Designing a nanobody against a bacterial BFN domain protein

A tryptophan, the only one in the target, sat on a strand at the binding site. The target was a bacterial BFN domain-containing protein, and the site combined a largely hydrophobic strand surface with a loop bearing a phenylalanine and a lysine. Every structure and every verdict on binding here came from computation, with nothing measured in the laboratory.

The target sequence was: MKREVVEVMGSKKDNESKKEPEVKSNKIKMVVATVIVDSITQSPAVILKEENGNRFLPIWIGINEANAIMMELENIKFERPLTHDLIKNIFSTLGIKLKKIEVSDLKHSTYYATMYVELNGKEYQIDSRPSDAIAIALRLGSEIYVDELVFDKTRSSDFLKGIPTAIAEQKGEALLEIISEEDFGKMKM

The starting nanobody was: QVQLQESGGGLVQPGGSLRLSCSASGSIGIILVMGWYRQALGKQRELVANIDIIGTAVYIDSVKGRFTISRDNAKNMVYLQMNSLKPEDTAVYFCNADGVPGRGTNDVYDYWGQGTQVTVSS

Predicted complex (target, then binder):
Amino acid sequence: MKREVVEVMGSKKDNESKKEPEVKSNKIKMVVATVIVDSITQSPAVILKEENGNRFLPIWIGINEANAIMMELENIKFERPLTHDLIKNIFSTLGIKLKKIEVSDLKHSTYYATMYVELNGKEYQIDSRPSDAIAIALRLGSEIYVDELVFDKTRSSDFLKGIPTAIAEQKGEALLEIISEEDFGKMKM
Amino acid sequence: QVQLQESGGGLVQPGGSLRLSCSASGSIGIILVMGWYRQALGKQRELVANIDIIGTAVYIDSVKGRFTISRDNAKNMVYLQMNSLKPEDTAVYFCNADGVPGRGTNDVYDYWGQGTQVTVSS
């Protein structure tokens, strides 16, 4: 199906400059920490946290998707399946396995998600909004990953700010100095 | 754009208690981490405690078991309950907030309060 599209676009010279990803990007396993409302705009955001680290990633999402995520986090069940419950039921009924989702920042600071699914031994990648992919992954118990390059484009707070790992047993004076140098580096003095 | 205002400092005898409060106002967005730092006379500022948006707290060893940090996300408040105070806890205590200002920006912010004096003296 996609062969003729690839062949038509394959003659662009830019394809040769993309012979392989120029940057190997690690995928960071994340958990959903919470959903919160931006105090100024009243816009909901899902907060992802590194499973084995201290970085947070806020993703602003729609109210309906925020509710879907929140219902699963709080184990709130309605008598009738809502949209994301229906999608879970479709996957379960048809034997579609959601292996993982990955969130990436492709262009213009827009977050994209890819749902990696398997059906009958074949693998598929399905484009999704991060909010929908997260809501579905929570219902199916699937893992959530974020492309490490997202953190390179989005500064995020470190939970252990003020306590460097190498000197966590030491007094806070050393911790403060190390963090101050990091903060100056970010300001580009 | 974000203002942090501390309250609750004062003079207290050894073994006493104080409760510090800090409110955030302005263009807050989402506060991911809030914390308390302290600076004693002639010393560098040091971390006392941090608390993240889901309530996970980290403390320096010298205050574990005596101090408790907590936060109220709906009110954008952080608290430090200080029990069994010792003269070495005497310092100016600063509130700190780290977060993101809102949709449409990848910037993070790091704001500090003006500080509140805590003095533990007989």

Residues were numbered sequentially along each chain, without an antibody numbering scheme. At the outset, the nanobody's three binding loops shared the work. CDR1 lay against target Ile36, Ile47, Phe56 and Trp60, CDR2 covered a patch that included Thr34, Phe56 and Phe159, and CDR3 reached from Trp60 to Lys161. A script chose the replacements, and each candidate was built on the current lead and compared with it.

1. The first candidate combined I28E, L32S and N96E, and its predicted binding was far weaker. Binder Leu32 had rested against target Ile47, Phe56 and Ser157, while binder Asn96 hydrogen-bonded to Lys161 and Ile28 only grazed Ile40. No reliable binding arrangement emerged afterwards. A small polar serine may have left the hydrophobic patch uncovered, although the three effects could not be separated.

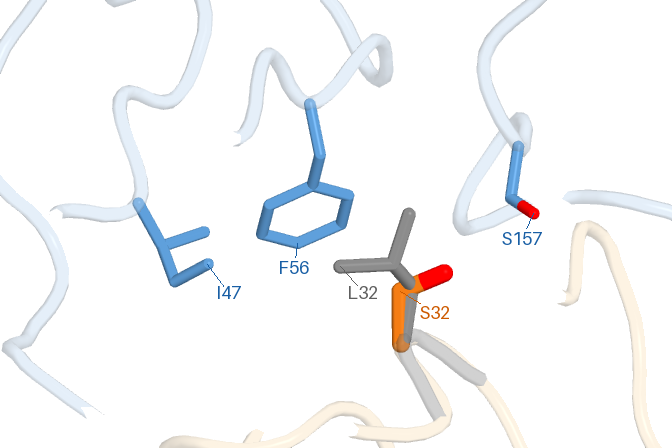
L32S is overlaid on the earlier pose near target Ile47, Phe56 and Ser157, with the old side chain gray, the new one orange and target residues blue. Only one of the repeated predictions is pictured each time, with dashes for its possible hydrogen bonds; the description keeps to bonds found in a majority of the models.

2. Together, G29R, D52N and I54T were predicted to impair binding severely. In CDR2, Asp52 had lain against target Phe56 and Phe159, and Ile54 against target Ala33 and Thr34. The altered nanobody could not be placed with confidence. Lost hydrophobic surface, a lost charge or a bulky arginine in CDR1 could each have contributed.

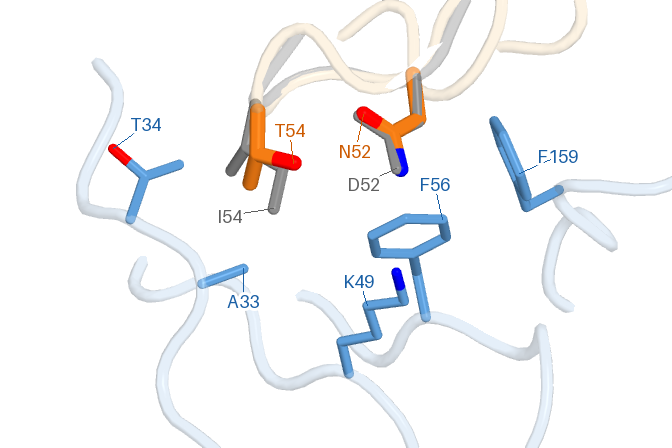
I54T and D52N are overlaid on the earlier pose beside target Ala33, Thr34, Phe56 and Phe159.

3. Next came L32Y, I53P and G99L, which underperformed badly in silico. Binder Leu32 and Ile53 had both touched target Ile47 and Phe56, so two replacements fell on the same patch, and no dependable pose remained. Proline may have distorted CDR2, or the larger residues at 32 and 99 may have lacked room.

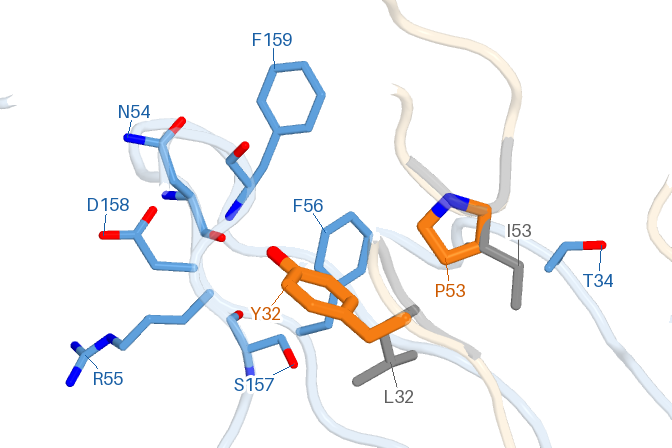
L32Y and I53P appear on the earlier pose with target Thr34, Phe56, Ser157 and Phe159.

4. With S27K, G29V and N50D, the nanobody was predicted to bind much more weakly. Its Asn50, in CDR2, had hydrogen-bonded to the backbone of target Lys161, whereas the two CDR1 residues had made little contact. The candidate had no convincing pose. Aspartate cannot donate a side-chain hydrogen bond as asparagine can, but a change in CDR1 shape was also plausible.

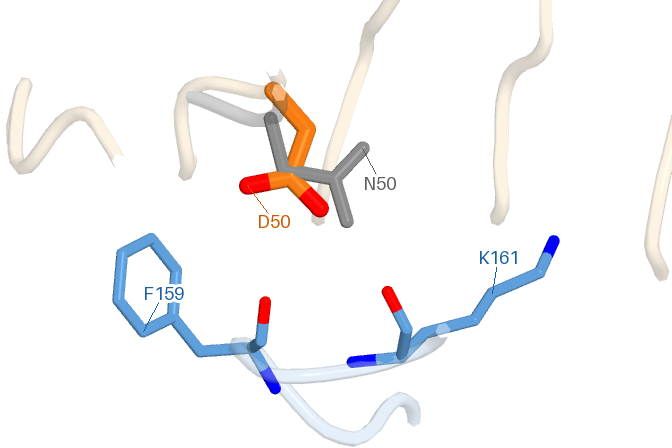
N50D is set on the earlier pose next to target Phe159 and Lys161.

5. The single replacement V108H left predicted binding about the same. In CDR3, valine had contacted target Arg155 and Ser156, and histidine stayed against Arg155 while adding a hydrogen bond to its backbone. The pose shifted, however, and binder Val58 lost touch with target Ile163. Gain and loss perhaps cancelled, and the starting design remained the current lead.

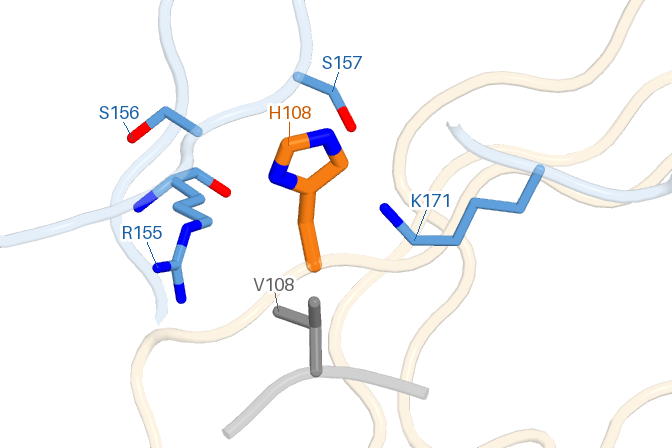
V108H is shown with target Arg155, Ser156, Ser157 and Lys171.

6. When L32Y was tried alone, predicted binding was far weaker. Leucine's contacts with target Ile47, Phe56 and Ser157 gave way to an uncertain placement of the whole nanobody. One replacement from candidate 3 was therefore enough for a large loss, probably because a rigid, hydroxyl-tipped ring fitted poorly in a space that suited leucine.

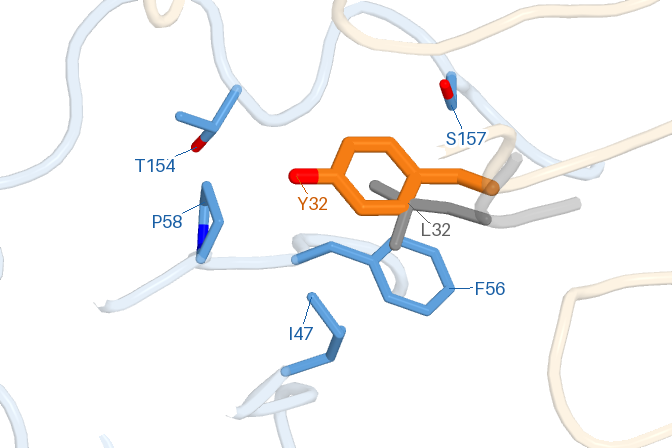
L32Y is shown among target Ile47, Phe56, Pro58 and Ser157.

7. The candidate carrying G26D was predicted to bind more tightly. Glycine at this CDR1 position had only brushed target Ile40, whereas aspartate settled against it. As the pose adjusted, binder Asn50 gained contact with target Phe159, and binder Arg103 reached target Ser43 and hydrogen-bonded to the backbone of Ile61. The aspartate formed no salt bridge, so the benefit may have come from added surface and repositioning. This became the current lead, and G26D was carried forward.

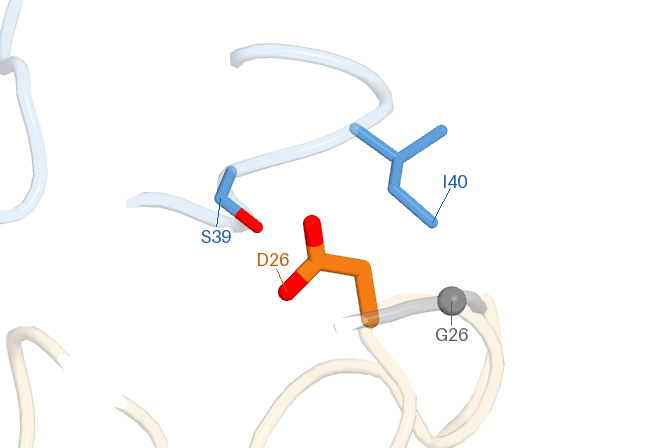
G26D is shown beside target Ser39 and Ile40.

8. On that background, I53W was predicted to impair binding greatly. The CDR2 isoleucine had leaned on target Ile36, and with tryptophan no trustworthy pose was found. Both side chains are hydrophobic, which suggested that size or shape was the difficulty against this strand.

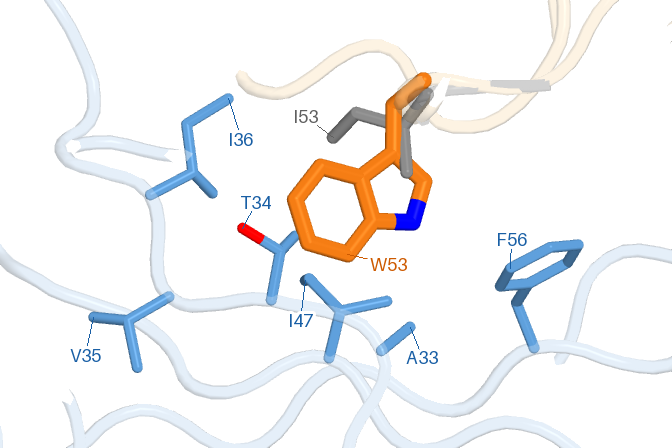
I53W is overlaid on the earlier pose near target Thr34, Ile36, Ile47 and Phe56.

9. S27V, I30Y and G102V arrived together and underperformed by a wide margin in silico. Binder Ile30 had contacted target Ile36, Asp38 and Trp60, and the backbone of binder Gly102 had hydrogen-bonded to that same tryptophan. The new complex was too uncertain to interpret. Tyrosine might have crowded the patch, or valine might have prevented a CDR3 turn that glycine allowed.

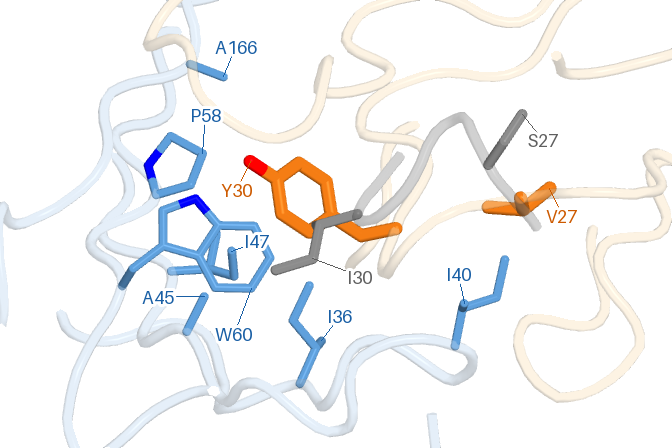
I30Y and S27V are shown with target Ile36, Ile40, Ile47 and Trp60.

10. For G29D, R103A and N106Y, predicted binding was much weaker. In CDR3, Arg103 had engaged target Ser43, Trp60 and Ile61, while Asn106 had hydrogen-bonded to the backbone of target Ser109 and touched Tyr111. No credible pose survived. Disturbing those contacts may have mattered, as may putting an aspartate near target Asp38.

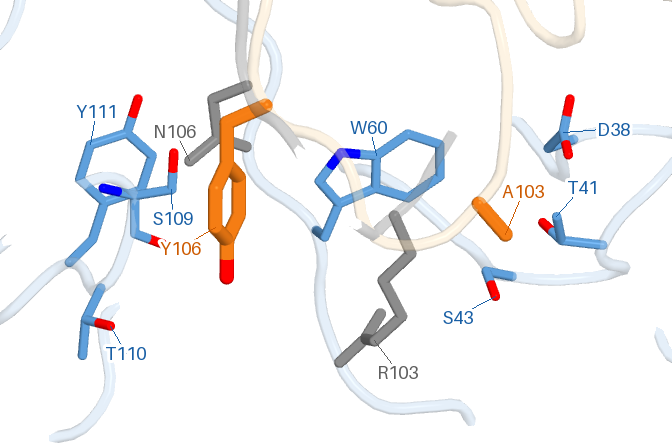
N106Y and R103A appear on the earlier pose with target Ser43, Trp60, Ser109 and Tyr111.

11. I30L exchanged one isomer for another, and the nanobody was predicted to bind far more weakly. Leucine kept target Ile36 and Trp60 but traded Asp38 for Pro58. The pose moved, separating binder Leu32 from target Ile47 and binder Val100 from target Pro58, and breaking the hydrogen bond from binder Arg103 to target Ile61. Moving a single side-chain branch apparently unsettled both CDR1 and CDR3, a reminder that similar chemistry need not mean a similar fit.

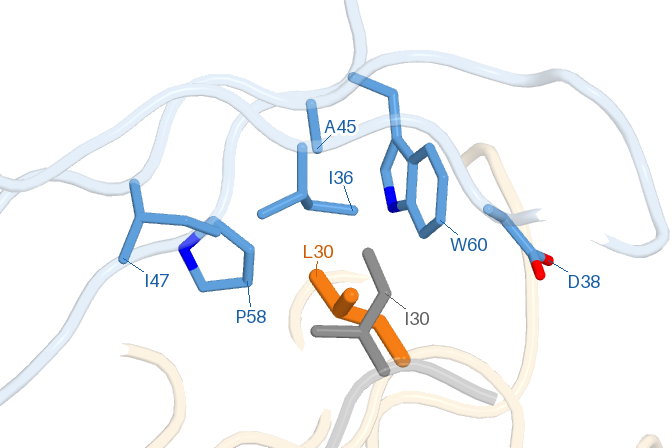
I30L is shown among target Ile36, Asp38, Pro58 and Trp60.

12. The combination of I54K, G102M and N106V was predicted to impair binding heavily. It put a charge where binder Ile54 had met target Ala33 and Thr34, replaced the flexible glycine beside target Trp60, and removed the amide near target Ser109. Any of these could have explained why the candidate lacked a reliable pose.

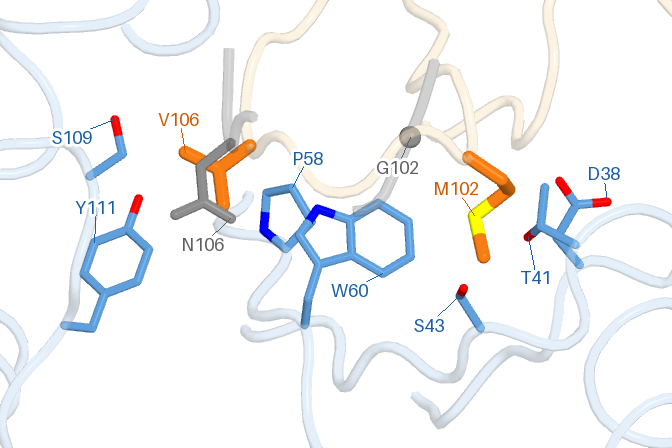
N106V and G102M are shown with target Trp60, Ser109 and Tyr111.

13. N106T made no appreciable difference to predicted binding. Asparagine had hydrogen-bonded to the backbone of target Ser109 and touched Tyr111. In a shifted pose, threonine also hydrogen-bonded to Ser109 and lay against both residues. One small polar side chain seemed able to stand in for another, but the replacement was not kept.

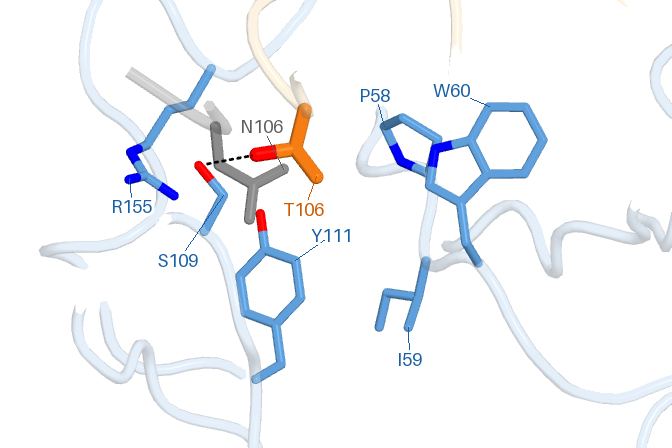
N106T is shown near target Trp60, Ser109 and Tyr111.

14. With S27E alone, the candidate strongly underperformed in silico. Binder Ser27 had scarcely reached target Ile40, and glutamate found no consistent partner, yet the nanobody adopted a different pose. The local contacts did not explain so large a loss.

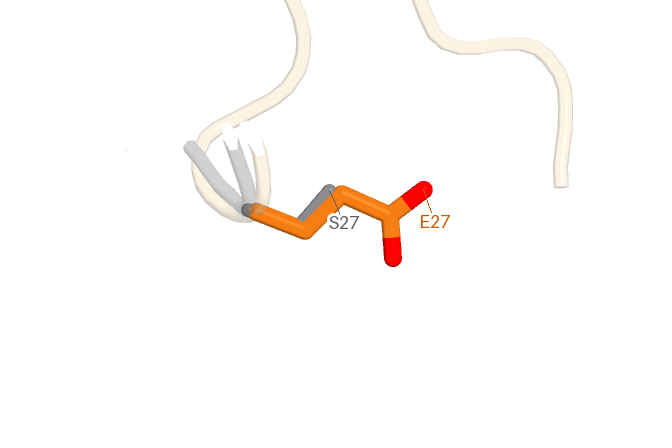
S27E is shown with the old binder laid onto the new pose and no target residue near enough to draw.

15. After D107M in CDR3, predicted binding was weaker. Aspartate and methionine both rested on target Thr154, although the pose shifted. That unchanged partner offered no clear reason for the decline, and the current lead still carried only G26D.

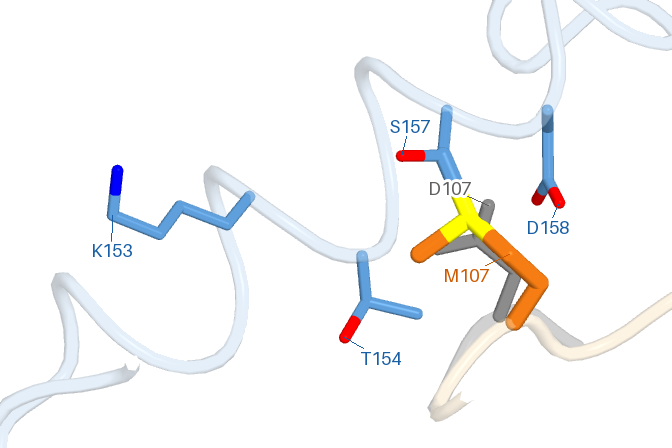
D107M is shown near target Lys153 and Thr154, with the old binder laid onto the new pose.

16. A candidate with G29L, D98T and N106G was predicted to bind much more weakly. In CDR3, Asp98 had formed a salt bridge with target Lys161 and a hydrogen bond with Ser157. No pose could be assigned confidently afterwards. Losing that charge was a plausible cause, but binder Asn106 had also lost its side chain and Gly29 had acquired one.

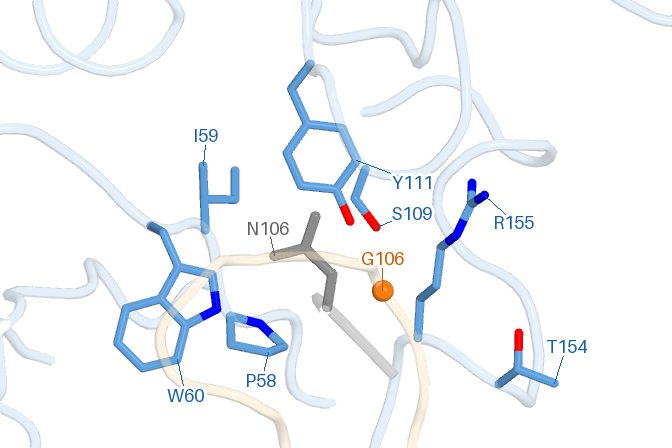
N106G is overlaid on the earlier pose beside target Trp60, Ser109 and Tyr111.

17. R103P, T105I and Y109H, all in CDR3, were together predicted to improve binding. Proline kept arginine's contacts with target Ser43 and Trp60 and added Thr41, while giving up the hydrogen bond to Ile61. Binder Ile105 preserved a backbone hydrogen bond to Trp60, and binder position 109 still had no steady partner. As the pose shifted, binder Asp107 and Val108 gained hydrogen bonds to the backbone of target Arg155, and Val108 let go of target Pro58 and its backbone bond to Thr154. Proline may have stiffened the loop favorably, but no replacement could be credited alone. All three were kept.

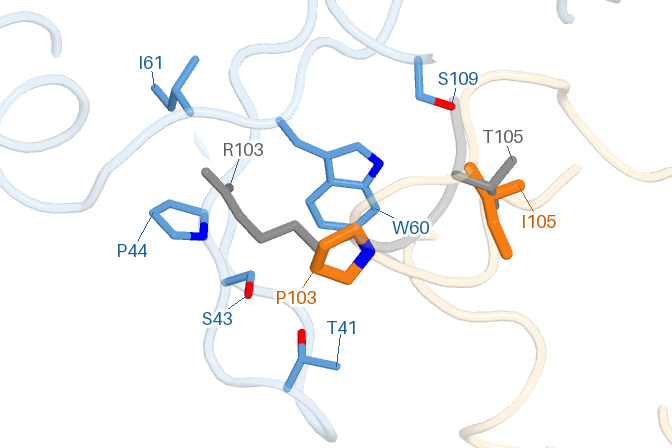
R103P and T105I are shown with target Thr41, Ser43, Trp60 and Ile61.

The best design overall thus carried G26D, R103P, T105I and Y109H. Its predicted binding was far stronger than that of the starting nanobody, with moderate confidence in the modelled interface.

Its sequence was: QVQLQESGGGLVQPGGSLRLSCSASDSIGIILVMGWYRQALGKQRELVANIDIIGTAVYIDSVKGRFTISRDNAKNMVYLQMNSLKPEDTAVYFCNADGVPGPGINDVHDYWGQGTQVTVSS

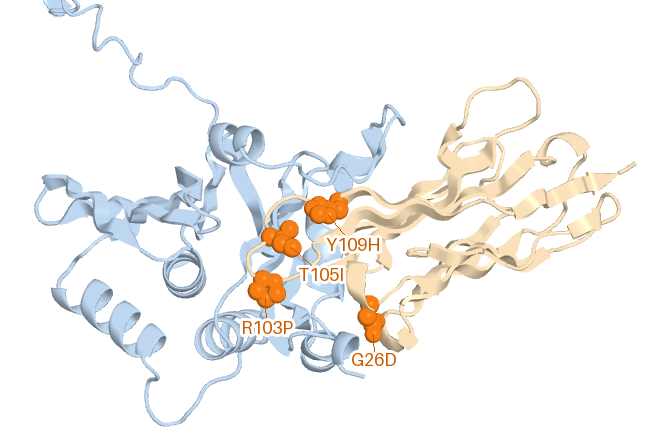
The whole final complex is shown with the target pale blue, the binder pale orange and the side chains from G26D, R103P, T105I and Y109H as orange spheres.

So what did this target want from a binder? On its hydrophobic strands, the predictions favored closely fitting aliphatic side chains: binder Ile30 against Ile36 and Trp60, Leu32 against Ile47 and Pro58, and Ile53 and Ile54 around Thr34. Near target Trp60, they favored a CDR3 offering Val100 and Pro103 for packing, along with backbone hydrogen bonds from positions 102 and 105.

Along the target's loop, the favored design surrounded Phe159 with binder Val33, Asn50, Asp52, Thr56 and Val58. It met target Lys161 with two aspartates, at 98 and 110, and with Asn96, while binder positions 107 and 108 held the backbone of target Arg155. Elsewhere on the binder, the predictions preferred aspartate to glycine at 26 and accepted either asparagine or threonine at 106.

They disfavored large aromatic rings at binder positions 32 and 53, leucine at 30, glutamate at 27 and, less severely, methionine at 107. Every candidate that replaced binder Gly29 or Gly102 also fared poorly, though always alongside other replacements, so the predictions gave only tentative support for keeping those glycines.